# Shaping a nanobody against Immunity protein 53

An aspartate sits on a strand of Immunity protein 53, from Pseudomonadota, offering a charged group in a site that also presents tryptophan, methionine and leucine. A nanobody docked here meets both kinds of chemistry.

Target sequence: MRDPDHLAWLANWYGLQCDGDWEHQDGIRIETLDNPGWMVTVSLTGTELEARAFTATGSGETMGGDGDPKTRWHDCQVASGEFRGACGVFDLGRVLGIFRDWAESRPG

Starting nanobody: QVQLVESGGGLVQPGRSLRLSCAASGYTDSIHYMAWYRQAPGKQRELVASIFYLGITYYADSVKGRFTISRDNGKNTVYLQMNSLKPEDTAVYYCNVERNEYWGQGTQVTVSS

Predicted structure:
Amino acid sequence: MRDPDHLAWLANWYGLQCDGDWEHQDGIRIETLDNPGWMVTVSLTGTELEARAFTATGSGETMGGDGDPKTRWHDCQVASGEFRGACGVFDLGRVLGIFRDWAESRPG
Amino acid sequence: QVQLVESGGGLVQPGRSLRLSCAASGYTDSIHYMAWYRQAPGKQRELVASIFYLGITYYADSVKGRFTISRDNGKNTVYLQMNSLKPEDTAVYYCNVERNEYWGQGTQVTVSS
Repeated sequence: MRDPDHLAWLANWYGLQCDGDWEHQDGIRIETLDNPGWMVTVSLTGTELEARAFTATGSGETMGGDGDPKTRWHDCQVASGEFRGACGVFDLGRVLGIFRDWAESRPG
Repeated sequence: QVQLVESGGGLVQPGRSLRLSCAASGYTDSIHYMAWYRQAPGKQRELVASIFYLGITYYADSVKGRFTISRDNGKNTVYLQMNSLKPEDTAVYYCNVERNEYWGQGTQVTVSS
């Protein structure tokens, strides 16, 4: 799947979760970090992903957020009913792709 | 109820070391983001170092190479090893998790002759 398509995919996934309640109490947040970078938070409560296992995934030995906006890094986790993906300035597409790949994975 | 408990502050001479720790209790699940901030009198609170769940770190330029942040995911505890302390490191050091409104009480670090 191409990087440009991840935003359109997220918009469609978001629309499918909208039931008149979820989008008023839960939803999606994308915000900046001081590292610098991005934080993507997606509520999983009430979605089909709520009980789906996620293996924490990150750039591993790569230093993140060393003050250089060009440094590539990511650190993704599911806990407390939320997907949480932190990343470098130019890594937002990668985090959205990680979420998408997980959401499209088959249980089992 | 969530509680952050800080320890390790004190008065030390320049060039010496301190190790801060902050245990987060009341959490039943993993913590993604843990951080140390500091605030000197008359200054804004500033981020000193942060660490994500898998170990991705950030350091402010003023502390790179001297301070090391680490965490114990099993204990929801974050540490700050502060080496080669300077008078300009004097501040109240605060623990924060998940970039939310929960803060530790702060611990005073004073570096002075």

All structures and outcomes here are computed rather than measured, reflecting a model's assessment of the interface. Numbering is sequential along each chain, with no antibody scheme.

That aspartate, target D75, initially touches binder H32 in CDR1 and F52, L54 and I56 in CDR2. Each step makes substitutions in the baseline, the best nanobody so far.

## Step 1: Positions 52 and 99

The substitutions are F to Y at position 52 and R to K at position 99. Binder F52 rests against target L33, M39, W73, D75 and A86, while R99, in CDR3, forms a salt bridge with target E31.

Predicted affinity falls sharply, and no reliable pose emerges. The added hydroxyl may suit the largely nonpolar patch poorly, although the lysine could also be responsible.

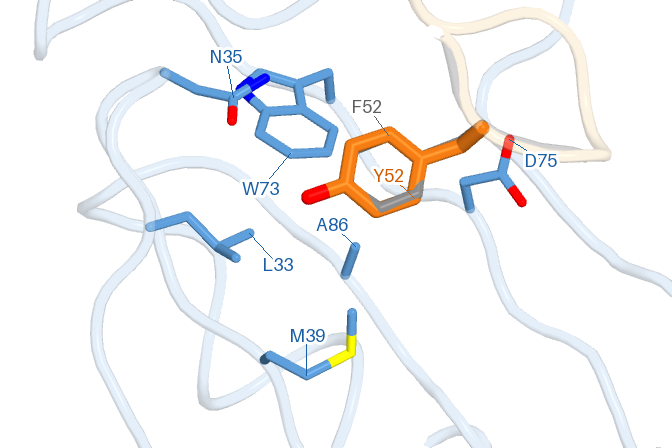
F to Y at position 52, overlaid near target L33, M39 and W73, with the old side chain gray, the new orange and target residues blue. The close-ups each come from a single predicted structure, whose polar contacts are dashed; a bond that most other predictions lack is treated as absent in the text.

## Step 2: Positions 54 and 58

CDR2 receives L to V at position 54 and Y to D at position 58. Binder L54 touches target A56 and T57 and bonds through its backbone to D75; binder Y58 lies against target N35.

The variant comes out far behind in the prediction, without a dependable placement. One possibility is repulsion between the new aspartate and nearby target D66.

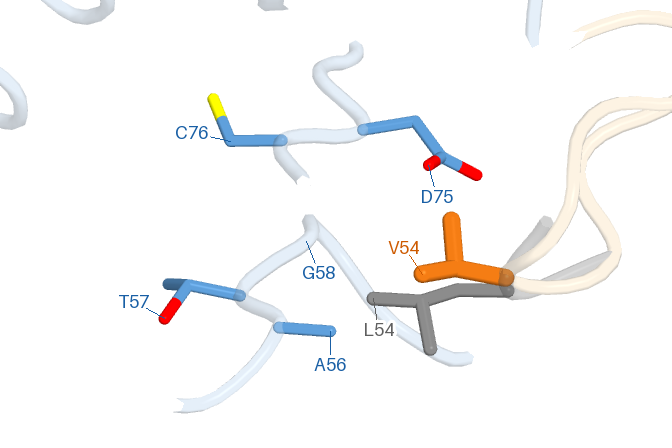
L to V at position 54, overlaid near target A56, T57 and D75.

## Step 3: Position 54

A lone substitution, L to A at position 54, shortens the side chain that meets target A56, T57 and D75.

Computed binding goes down steeply, and the docking becomes uncertain. The starting loop probably relies on leucine's bulk to sit properly.

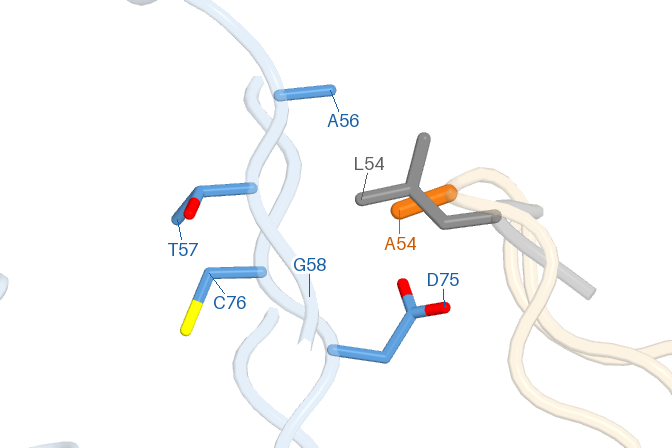
L to A at position 54, beside target A56, T57 and D75.

## Step 4: Positions 29 and 52

Here D to M at position 29 accompanies F to R at position 52. Binder D29 touches target A79 and hydrogen-bonds to the S80 backbone; binder F52 covers the patch around target L33.

Predicted affinity falls a long way, leaving no trustworthy pose. Burying arginine's charge would plausibly be costly, but its effect is not isolated.

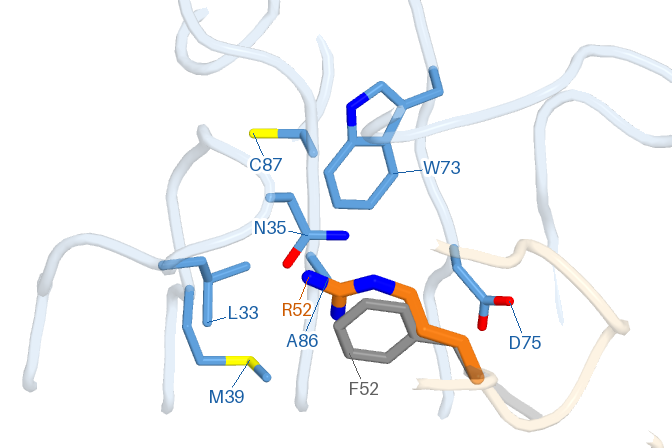
F to R at position 52, overlaid near target L33, W73 and A86.

## Step 5: Positions 30, 56 and 58

This step combines S to R at position 30, I to V at position 56 and Y to D at position 58. Binder S30 grazes target Q77, A79 and R84, the isoleucine contacts target W73 and D75, and the tyrosine meets target N35.

The combination comes out well behind in the prediction. With no credible pose, contacts cannot tell us why.

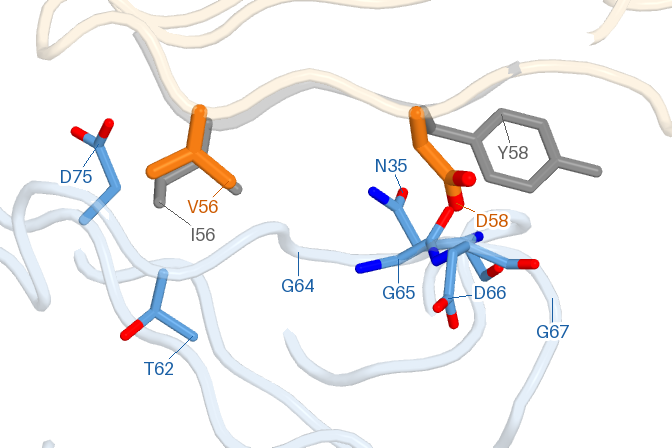
I to V at position 56 and Y to D at position 58, overlaid near target N35, D66 and D75.

## Step 6: Position 58

On its own, Y to R at position 58 replaces the ring lying against target N35.

Computed binding goes down heavily, and the placement is unresolved. Despite nearby target aspartates, a positive charge apparently cannot replace the ring's packing.

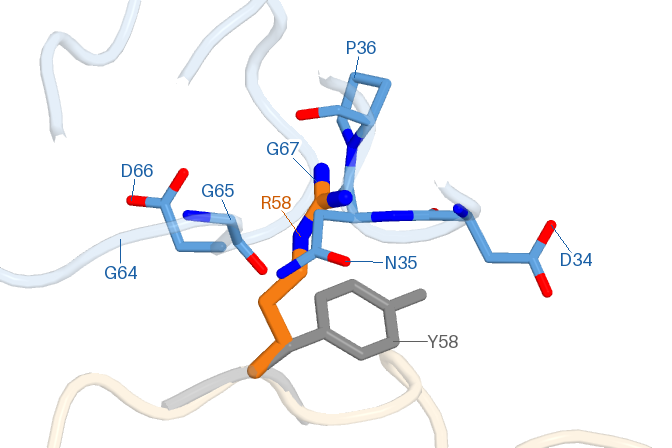
Y to R at position 58, overlaid near target D34, N35 and D66.

## Step 7: Positions 53, 54 and 58

CDR2 takes Y to G at position 53, L to A at position 54 and Y to L at position 58. On the target, the old residues touch A56 and Q77; A56, T57 and D75; and N35, respectively.

Predicted affinity rises, and all three substitutions enter the baseline. The pose shifts: binder G53 and A54 make backbone hydrogen bonds to target D75, and binder L58 meets target N35 and W73. Binder S30 and Y37 gain bonds to target R84 and D34, respectively, while binder D29 loses its bond to target S80.

Alanine at position 54 fares badly alone, so context matters. Glycine's flexibility may let the trimmed loop settle around target D75.

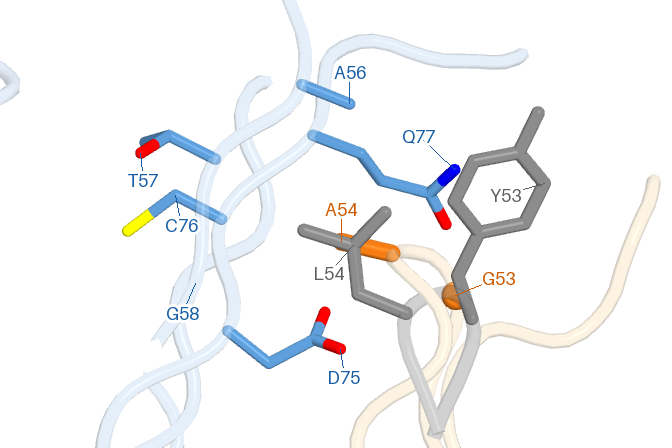
L to A at position 54 and Y to G at position 53, beside target A56, D75 and Q77.

## Step 8: Positions 31, 50 and 58

The substitutions are I to V at position 31, S to P at position 50 and L to F at position 58. Binder I31 brushes target R84, the serine hydrogen-bonds to target N35, and the leucine contacts target N35 and W73.

This design comes out far behind in the prediction. Binder V31 grazes target Q77, binder F58 adds target G65, and binder P50 merely rests against target N35. Losing serine's bond may contribute, as may losing binder S30's backbone bond to target R84.

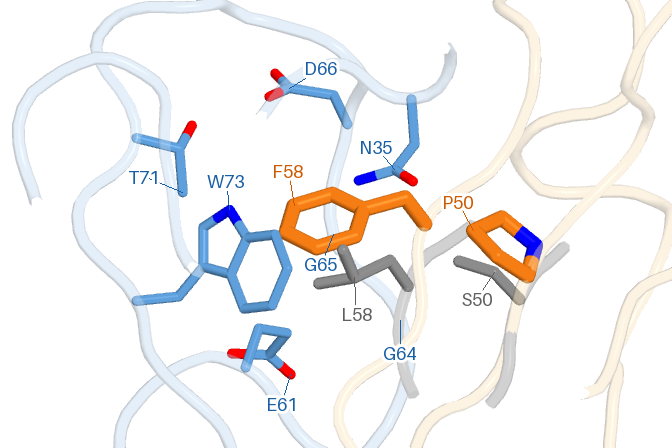
L to F at position 58 and S to P at position 50, beside target N35, G65 and W73.

## Step 9: Positions 30, 53 and 57

Next come S to T at position 30, G to P at position 53 and T to F at position 57. Binder S30 bonds to target R84, the glycine backbone bonds to target D75, and binder T57 scarcely reaches target E61.

Predicted affinity falls steeply, with no convincing pose. Proline restricts the backbone and lacks an amide hydrogen, making it a plausible but unproven cause.

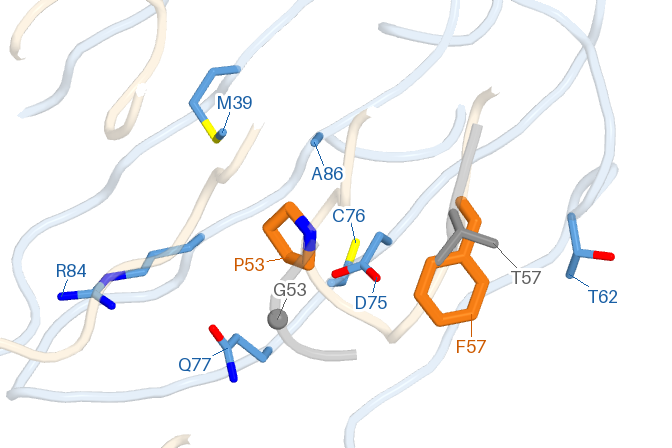
G to P at position 53 and T to F at position 57, overlaid near target T62, D75 and Q77.

## Step 10: Positions 98 and 99

CDR3 receives E to Y at position 98 and R to M at position 99. Binder E98 skims target M39, and binder R99 lies against the similarly charged target R29.

Computed binding holds about level, so the baseline stays. Binder Y98 bonds to target E31 and touches L33 and M39, while binder M99 contacts target E31. These gains may be offset by binder H32 losing its bond to target D75.

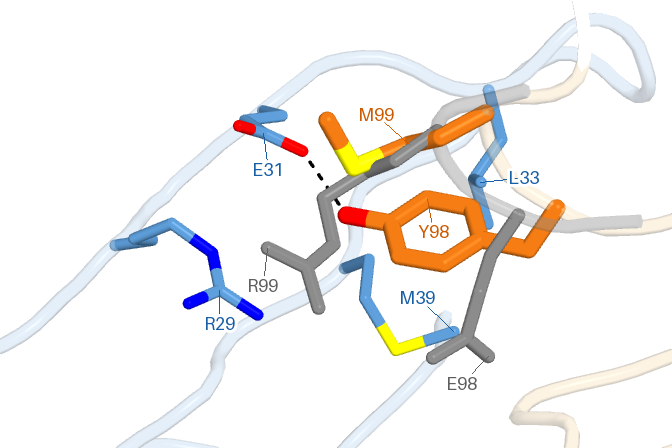
E to Y at position 98 and R to M at position 99, beside target R29, E31 and M39.

## Step 11: Positions 58 and 99

This step pairs L to Y at position 58 with R to G at position 99. The leucine touches target N35 and W73, and the arginine touches target R29.

Computed binding goes down sharply, and no pose is reliable. Tyrosine may no longer fit the shifted interface, or glycine may loosen CDR3.

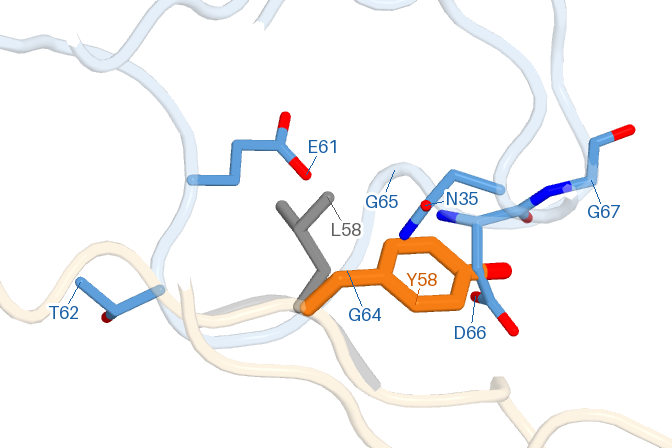
L to Y at position 58, overlaid near target N35, G65 and D66.

## Step 12: Positions 57 and 58

With T to K at position 57 and L to N at position 58, the binder changes a residue grazing target E61 and another meeting target N35 and W73.

The pair comes out far behind in the prediction, its placement uncertain. Polar asparagine may be a poor partner for the tryptophan, though lysine's share is unknown.

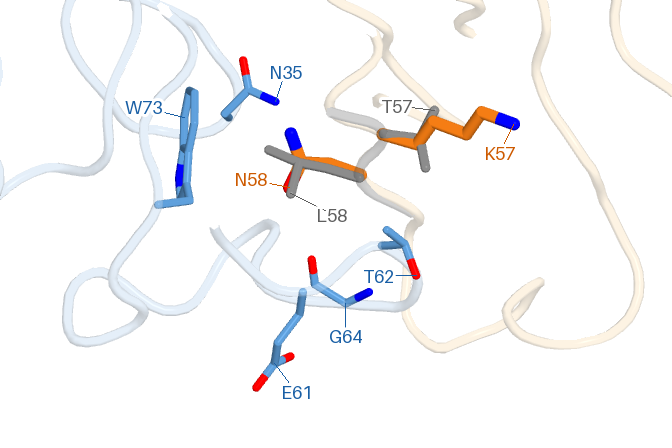
L to N at position 58 and T to K at position 57, overlaid near target N35, E61 and W73.

## Step 13: Position 32

The single substitution is H to F at position 32. The histidine lies against target M39, Q77 and R84 and hydrogen-bonds to D75.

Predicted affinity rises, and F32 joins the baseline. Its ring keeps those neighbors and reaches target G85 and A86. Fuller nonpolar packing seems to outweigh the lost hydrogen bond.

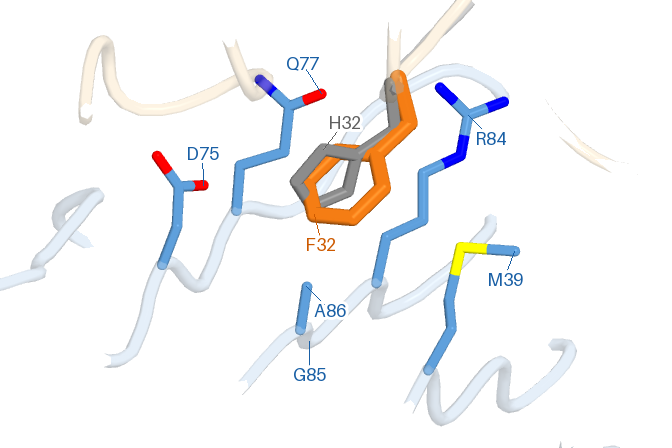
H to F at position 32, beside target M39, R84 and A86.

## Step 14: Positions 30 and 58

Here S to T at position 30 accompanies L to Y at position 58. Binder S30 now bonds to target S80 and R84, and binder L58 contacts target E61, T62, M63 and W73.

Computed binding goes down by a wide margin. Binder T30 only brushes the target, while Y58 bonds to target D66 and the N35 backbone but leaves W73. The new bonds apparently cannot repay the losses.

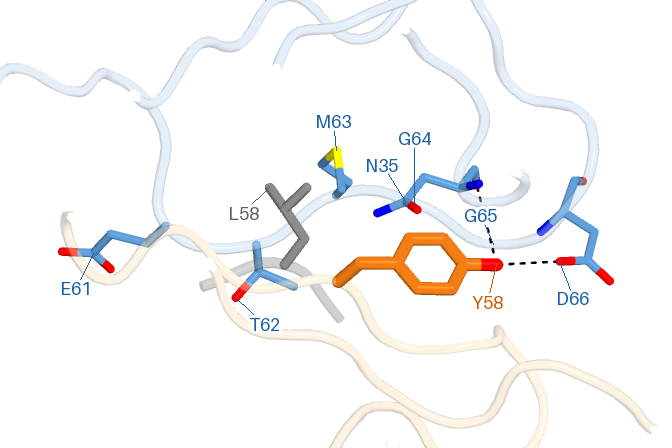
L to Y at position 58, beside target N35, M63 and D66.

## Step 15: Positions 56 and 59

CDR2 takes I to T at position 56 and Y to H at position 59. The isoleucine touches target G58, S59 and D75, bonding to D75 through its backbone; the tyrosine skims target E61 through G64.

The variant comes out ahead in the prediction and becomes the baseline. Binder T56 adds hydrogen bonds to target D75 and the S59 and H74 backbones. Binder H59 pairs backbone to backbone with target G65 and D66, and binder L47 and S50 also engage D66. Threonine's hydroxyl probably suits this polar spot, but neither substitution is tested alone.

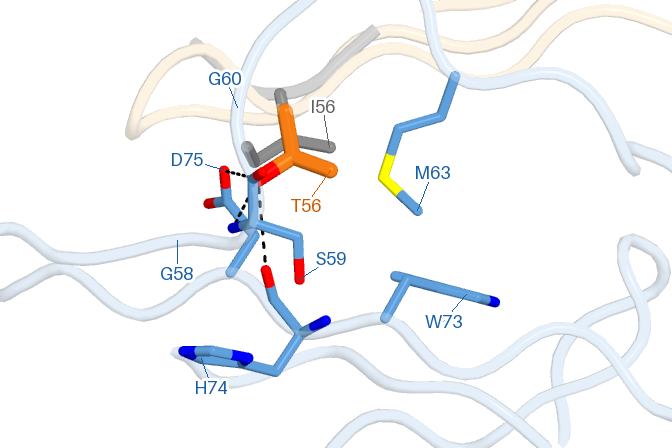
I to T at position 56, beside target S59, H74 and D75.

## Step 16: Positions 58 and 59

The substitutions are L to Y at position 58 and H to Y at position 59. The leucine rests against target D66 and W73, and the histidine's backbone pairs with target G65 and D66.

Predicted affinity falls. Binder Y58 bonds to the target's N35 and G65 backbones, and binder Y59 touches target E61. Binder L47 and S50 also release target D66, suggesting a poorer hold on that loop.

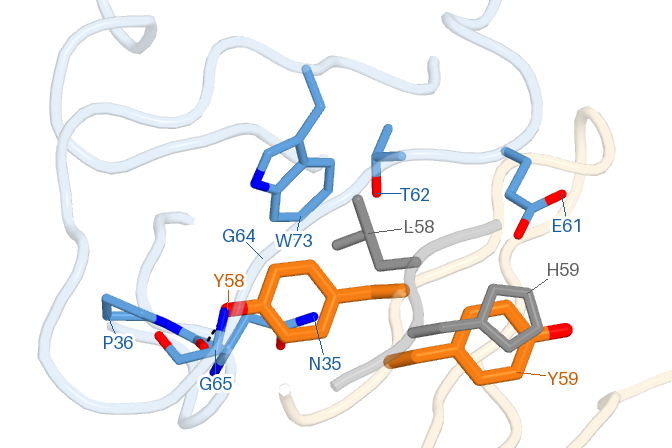
L to Y at position 58 and H to Y at position 59, beside target N35, E61 and G65.

## What this target wants

The best design comes from step 15 and is far ahead of the start in the prediction, with a confidently modelled interface. It carries F32, G53, A54, T56, L58 and H59.

Final nanobody: QVQLVESGGGLVQPGRSLRLSCAASGYTDSIFYMAWYRQAPGKQRELVASIFGAGTTLHADSVKGRFTISRDNGKNTVYLQMNSLKPEDTAVYYCNVERNEYWGQGTQVTVSS

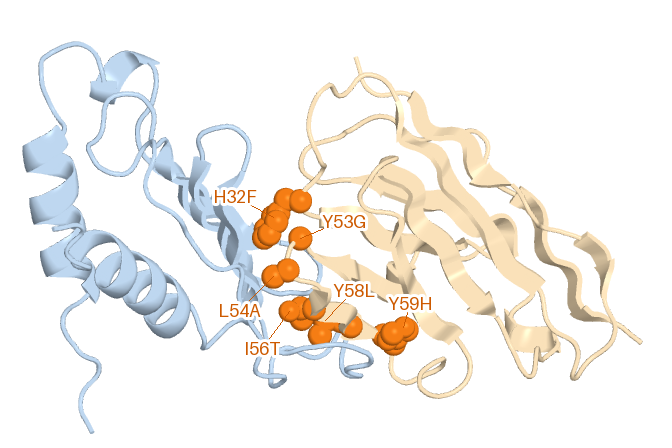
The final complex, with the target pale blue, the binder pale orange and side chains differing from the start as orange spheres.

The predictions favor nonpolar rings at binder positions 32 and 52, together covering target L33, M39, W73 and A86. Around target D75, they favor small residues at binder positions 53 to 56, offering backbone hydrogen bonds and a threonine hydroxyl. Leucine suits position 58, against target W73 and D66, while binder S50 and the H59 backbone bond to target D66 and binder S30 bonds to target R84. CDR3 tolerates one pair of replacements without predicted gain.

The predictions argue against arginine at position 58 and against shortening position 54 alone in the starting loop. On weaker evidence from combined substitutions, they also disfavor polar groups at 52, proline at 50 or 53, larger residues at 30, and aspartate, asparagine or a return to aromatic rings at 58.